# Side-chain choices in a minibinder against a KTSC domain protein

The target is a KTSC domain-containing protein, and the sequence shown may be just one domain of it. The site centres on a short, largely hydrophobic helix, bordered by charged and aromatic loop residues.

Target sequence: MRRRLVNSSSVRSVGWKDDTLEVEYVNGSVYQYFEVPQFTFAGLLAAESIGQFVNTRIKPYYEFREL

Starting minibinder, 92 residues: SIQDIIEAAKRKAKAYLANDGLSDEEEIEYIAEILKLIIALIKSPEDPGLVEAVRKEYDAFNAQVPKNFFDPEKQVELFKELLRKVLDIVGN

Modelled complex:
């Protein structure tokens, strides 16, 4: 999945396609989160803290897998 | 300046609300850009009365998003309601 670099101490890059959010962490781990609405991804891109958004708005709500 | 932020936010919000033919990628960019402008407006040290009014609407909107995480149509509806309220506050 194509990703864009983001400004965060914990997240290196993010991408979204077909309701799947992909997050690359600075430690090299890559996770996919499923059934993530387009609006939620737009919110992530706009967030003051991308890492906090992932921890509070993504991880508690969406099923995921590590790649 | 706060006036530059207001004018950019008004222009983007009006364009978004008027357009029903956006692709997913286009809509993501509009939503993200408008949210960034609203956040910048709320952080401005100028015009604290206007800033407080916008901040209250933004906070109310943000409280609703987790309640609707399974309903993407409702999330967009709430966002459009926020935009209409912000446009009214800033002198649409």

All structures and binding effects here are computed predictions, and none has been measured.

In the starting model, binder helix 2 lies along the target helix, while helices 3 and 4 meet the target's Phe39. Each step makes a substitution in the template, meaning the best design so far, and is compared with it.

## 1. p.Ala32Phe

Ala32, in binder helix 2, rests against the target's Ala42. With phenylalanine here, the modelled interface deteriorates. The ring reaches target Leu45 and Ala46 instead, and is probably too bulky for a spot where the helices approach closely.

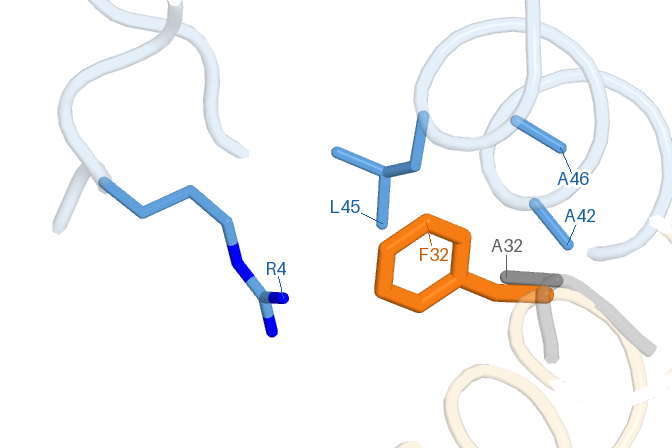
The p.Ala32Phe substitution, with the old side chain gray, the new one orange, and target Arg4, Ala42, Leu45 and Ala46 blue. Dashes in these pictures mark polar contacts in a single prediction; the description keeps to bonds found in a majority of the models.

## 2. p.Ile31Leu

The binder's Ile31, also in helix 2, touches target Phe39 and Ala42. Its isomer leucine makes the modelled interface deteriorate. Both contacts survive, and binder Leu35 now reaches Phe39 too, so the contacts alone do not explain the result.

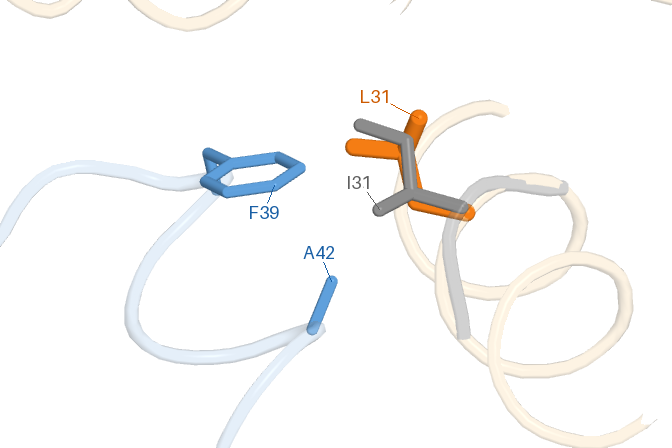
Close-up of p.Ile31Leu with target Phe39 and Ala42.

## 3. p.Ile28His

From binder helix 2, Ile28 nestles among the target's Trp16, Gln38, Phe41 and Ala42. The modelled interface deteriorates sharply with histidine, and the binder cannot be placed reliably. A polar ring is likely a poor match for this mostly hydrophobic patch.

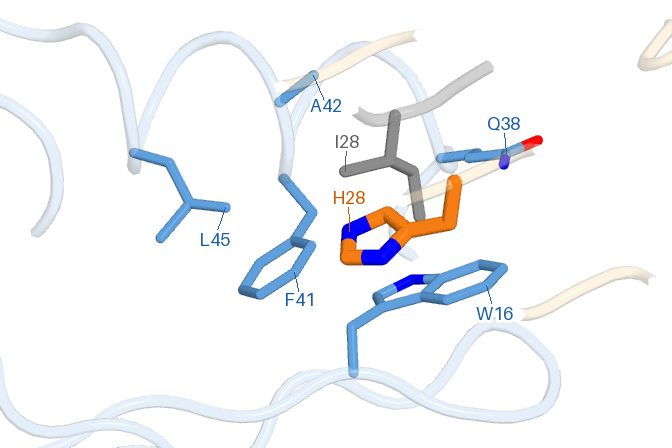
The p.Ile28His substitution among target Trp16, Gln38, Phe41, Ala42 and Leu45.

## 4. p.Phe79Ser

Phe79, in binder helix 4, leans on the target's Phe39. Serine causes a large deterioration in the modelled interface. It still touches Phe39, but binder Pro72 loses target Pro37. A small hydroxyl side chain presumably covers much less of the target's ring.

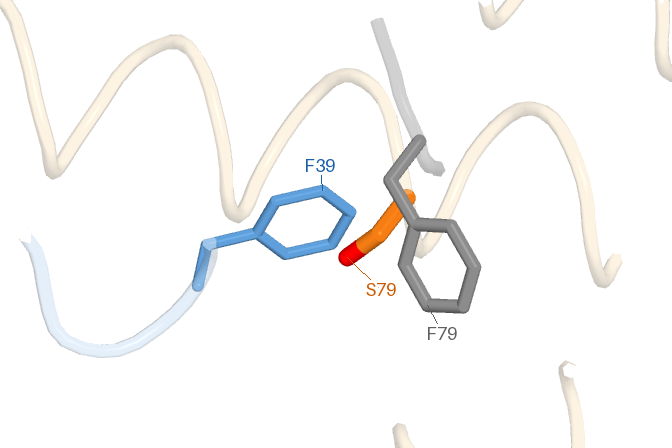
Close-up of p.Phe79Ser with target Phe39.

## 5. p.Ile31Tyr

Tyrosine now replaces binder Ile31, beside target Phe39 and Ala42. The modelled interface deteriorates severely, leaving no trustworthy binding arrangement. Taken with the leucine result, this suggests a space that suits isoleucine's shape and cannot accommodate a large ring.

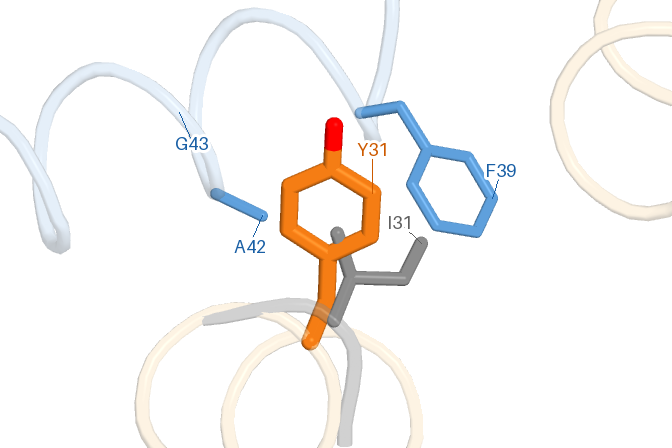
The p.Ile31Tyr substitution with target Phe39, Ala42 and Gly43.

## 6. p.Phe79Arg

This step puts arginine in place of binder Phe79, a partner of target Phe39. Here the modelled interface deteriorates greatly, and the binder's placement is uncertain. Since both serine and arginine fare badly, the position probably needs hydrophobic bulk.

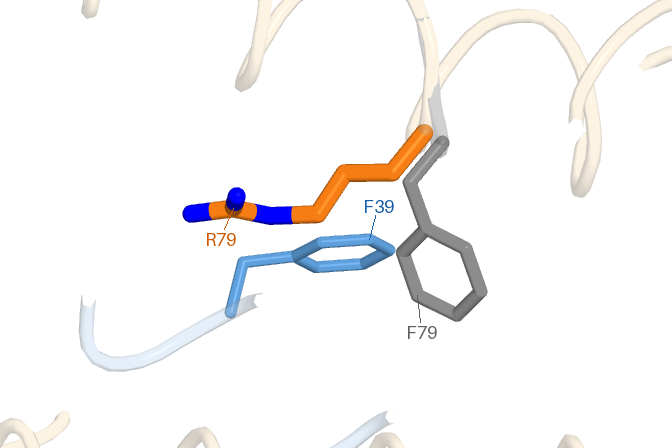
The p.Phe79Arg variant laid onto the earlier design's pose, with target Phe39.

## 7. p.Phe69Ile

Phe69, in the loop between binder helices 3 and 4, contacts the target's Tyr61 and Tyr62. With isoleucine, the modelled interface improves, and this variant becomes the template. Ile69 lies against Tyr61 alone. A compact side chain may sit more comfortably between the loops, though no added contact accounts for the gain.

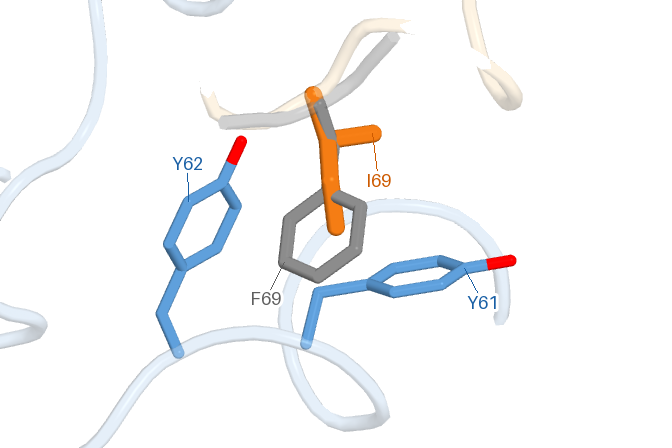
Close-up of p.Phe69Ile with target Tyr61 and Tyr62.

## 8. p.Phe61Ile

Binder helix 3 reaches target Phe39 through Phe61. The modelled interface deteriorates when isoleucine takes its place. Ile61 has no consistent contact with the target, probably because it lacks the ring's reach.

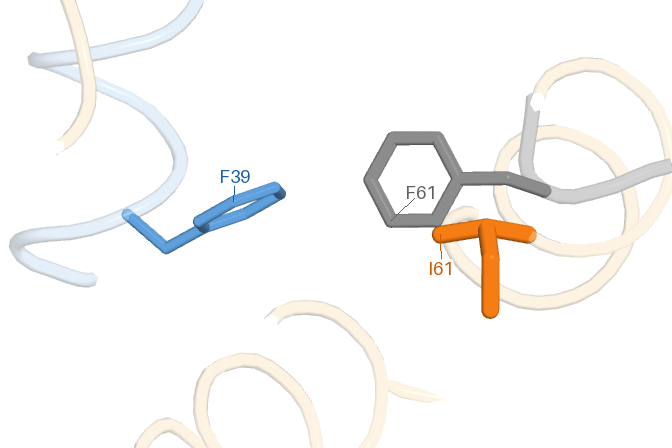
The p.Phe61Ile substitution with target Phe39.

## 9. p.Ile28Val

Valine trims one carbon from binder Ile28, which touches target Trp16, Gln38, Phe41 and Ala42. The result is a deterioration of the modelled interface. Val28 loses Trp16 while keeping the others, suggesting that isoleucine's extra length helps fill the patch.

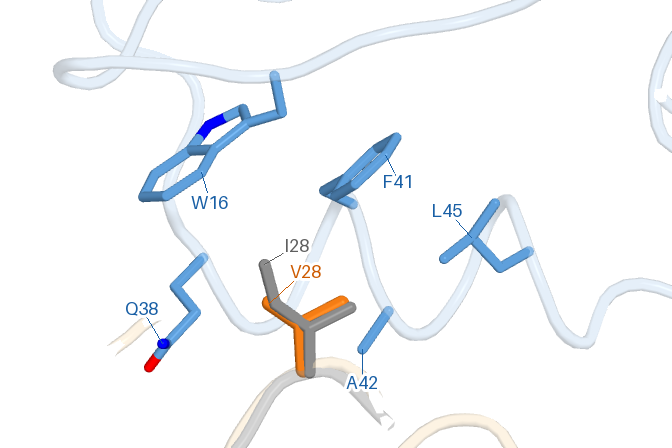
Close-up of p.Ile28Val with target Trp16, Gln38, Phe41, Ala42 and Leu45.

## 10. p.Ile28Lys

Lysine replaces binder Ile28 at the same patch around target Trp16 and Phe41. The modelled interface deteriorates markedly. Lys28 finds no lasting partner, and the binder shifts, bringing its Leu35 against target Gln38, Phe39 and Ala42. Binder Asp24 and Glu27 let go of Gln38, and binder Glu29 loses its salt bridge to target Arg4. The shift plausibly avoids burying a charge.

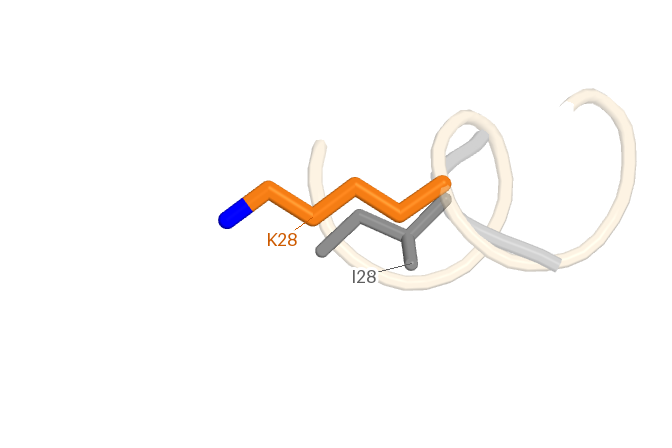
The p.Ile28Lys substitution, with the old binder laid onto the new pose and no target residue near enough to draw.

## 11. p.Ile28Gln

Glutamine is polar but uncharged, and here takes binder Ile28's place beside target Trp16, Gln38, Phe41 and Ala42. A steep deterioration of the modelled interface follows, with no dependable placement of the binder. Polarity seems costly here even without a charge.

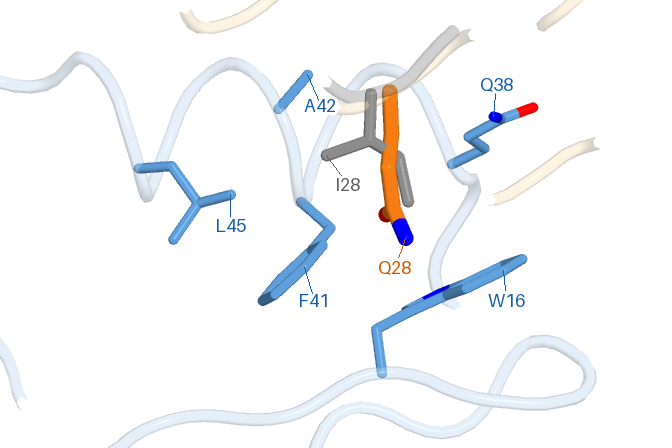
Close-up of p.Ile28Gln with target Trp16, Gln38, Phe41, Ala42 and Leu45.

## 12. p.Ile28Ala

Alanine leaves a methyl group where binder Ile28 spans target Trp16, Gln38, Phe41 and Ala42. The modelled interface deteriorates, though less than with the polar replacements. Ala28 retains only Phe41 and Ala42. Binder Glu27 gains a hydrogen bond to Gln38, while binder Ile39 loses target Glu48. Underfilling this patch appears more tolerable than putting a polar group in it.

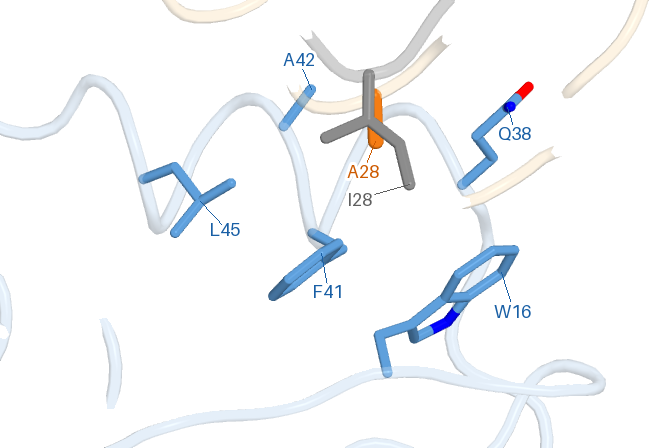
The p.Ile28Ala substitution with target Trp16, Gln38, Phe41, Ala42 and Leu45.

## 13. p.Phe61Val

The binder's Phe61, which meets target Phe39, becomes valine. Again the modelled interface deteriorates. Like isoleucine, valine makes no persistent target contact, so a short branched side chain apparently cannot bridge the gap.

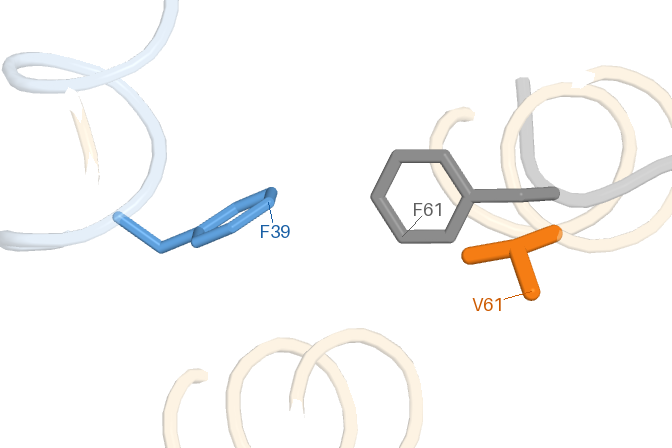
Close-up of p.Phe61Val with target Phe39.

## 14. p.Pro72Asn

Pro72, at the start of binder helix 4, sits against the target's Pro37. Asparagine improves the modelled interface greatly and joins Ile69 in the template.

Asn72 keeps the Pro37 contact and hydrogen-bonds to the backbone of target Gln38 and Phe39. Binder Gln75 also gains a hydrogen bond to target Thr40. Backbone NH groups in a helix's first turn lack partners within that helix, so the asparagine probably caps the target helix, which proline's side chain cannot do.

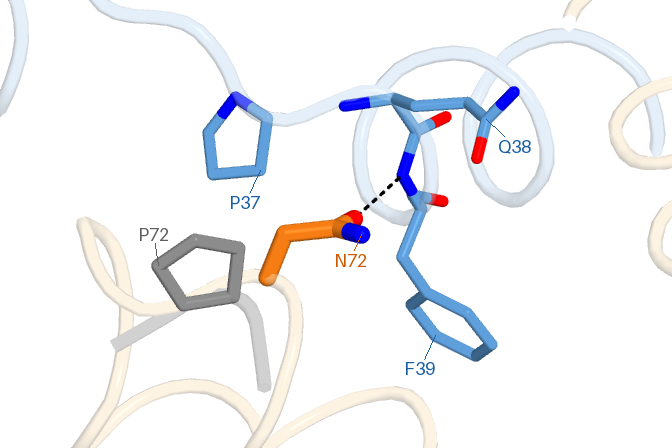
The p.Pro72Asn substitution with target Pro37, Gln38 and Phe39.

## 15. p.Phe61Met

Methionine offers a long, flexible chain where binder Phe61 touches target Phe39. The modelled interface deteriorates heavily, and no reliable complex emerges. All the replacements tried here point to a preference for the aromatic ring, but it is unclear why methionine fares worst.

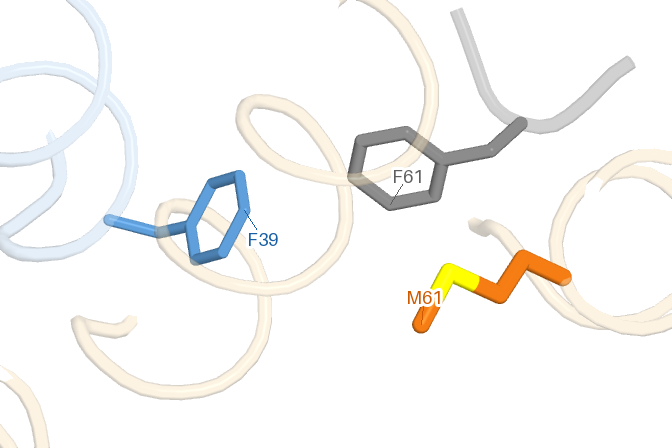
The p.Phe61Met variant laid onto the earlier design's pose, with target Phe39.

## 16. p.Val76Ile

In the current template, Val76 of binder helix 4 also touches target Phe39. Isoleucine leaves the modelled interface essentially unchanged, so valine stays. Ile76 keeps the contact, and binder Glu27 and Asn72 gain hydrogen bonds to target Gln38, which Asn72 now also rests against. There seems to be room for the extra carbon, but more contacts need not mean stronger predicted binding.

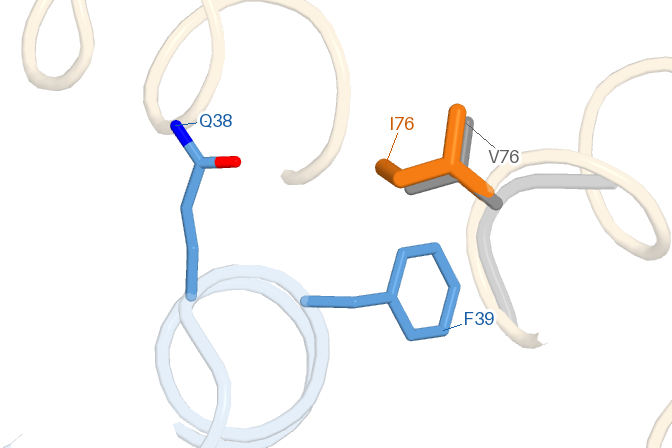
Close-up of p.Val76Ile with target Gln38 and Phe39.

## 17. p.Glu29Asp

Glu29, in binder helix 2, forms a salt bridge with target Arg4, and aspartate carries the same charge on a shorter chain. The modelled interface deteriorates substantially. Asp29 has no stable target partner, and the binder moves. Its Glu27 loses target Gln38, its Ile39 loses target Glu48, and its Ile69 loses a backbone hydrogen bond that the template makes to target Tyr62. The salt bridge likely depends on glutamate's length.

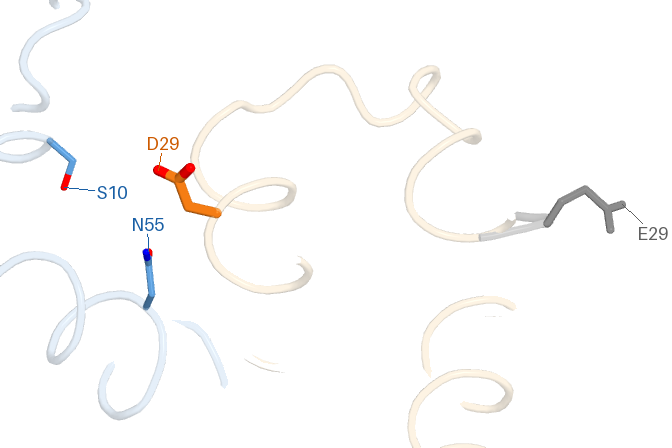
The p.Glu29Asp substitution, with the old binder laid onto the new pose and target Ser10 and Asn55 drawn.

## The best design and what the target wants

The best design carries p.Phe69Ile/p.Pro72Asn. Its interface is confidently modelled and greatly improved over the start.

Final sequence: SIQDIIEAAKRKAKAYLANDGLSDEEEIEYIAEILKLIIALIKSPEDPGLVEAVRKEYDAFNAQVPKNIFDNEKQVELFKELLRKVLDIVGN

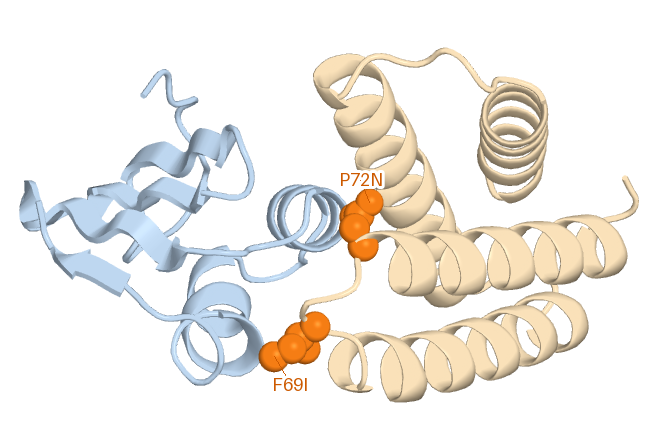
The whole final complex, with the target pale blue, the binder pale orange and the p.Phe69Ile/p.Pro72Asn side chains as orange spheres.

The predictions favor a closely fitted hydrophobic centre. On binder helix 2, that means isoleucine at 28 for the patch around target Trp16 and Phe41, isoleucine at 31, and a small alanine at 32. Around target Phe39, they favor phenylalanine at binder positions 61 and 79, with either valine or isoleucine at 76.

At the edges, the models prefer binder Asn72 to hydrogen-bond with the start of the target helix, binder Glu29 to reach target Arg4, and isoleucine over phenylalanine at binder position 69. They disfavor polar or charged side chains at binder positions 28 and 79, large rings at 31 and 32, and shorter side chains at 28, 29 and 61. Even conservative substitutions can weaken predicted binding when they alter reach or branching.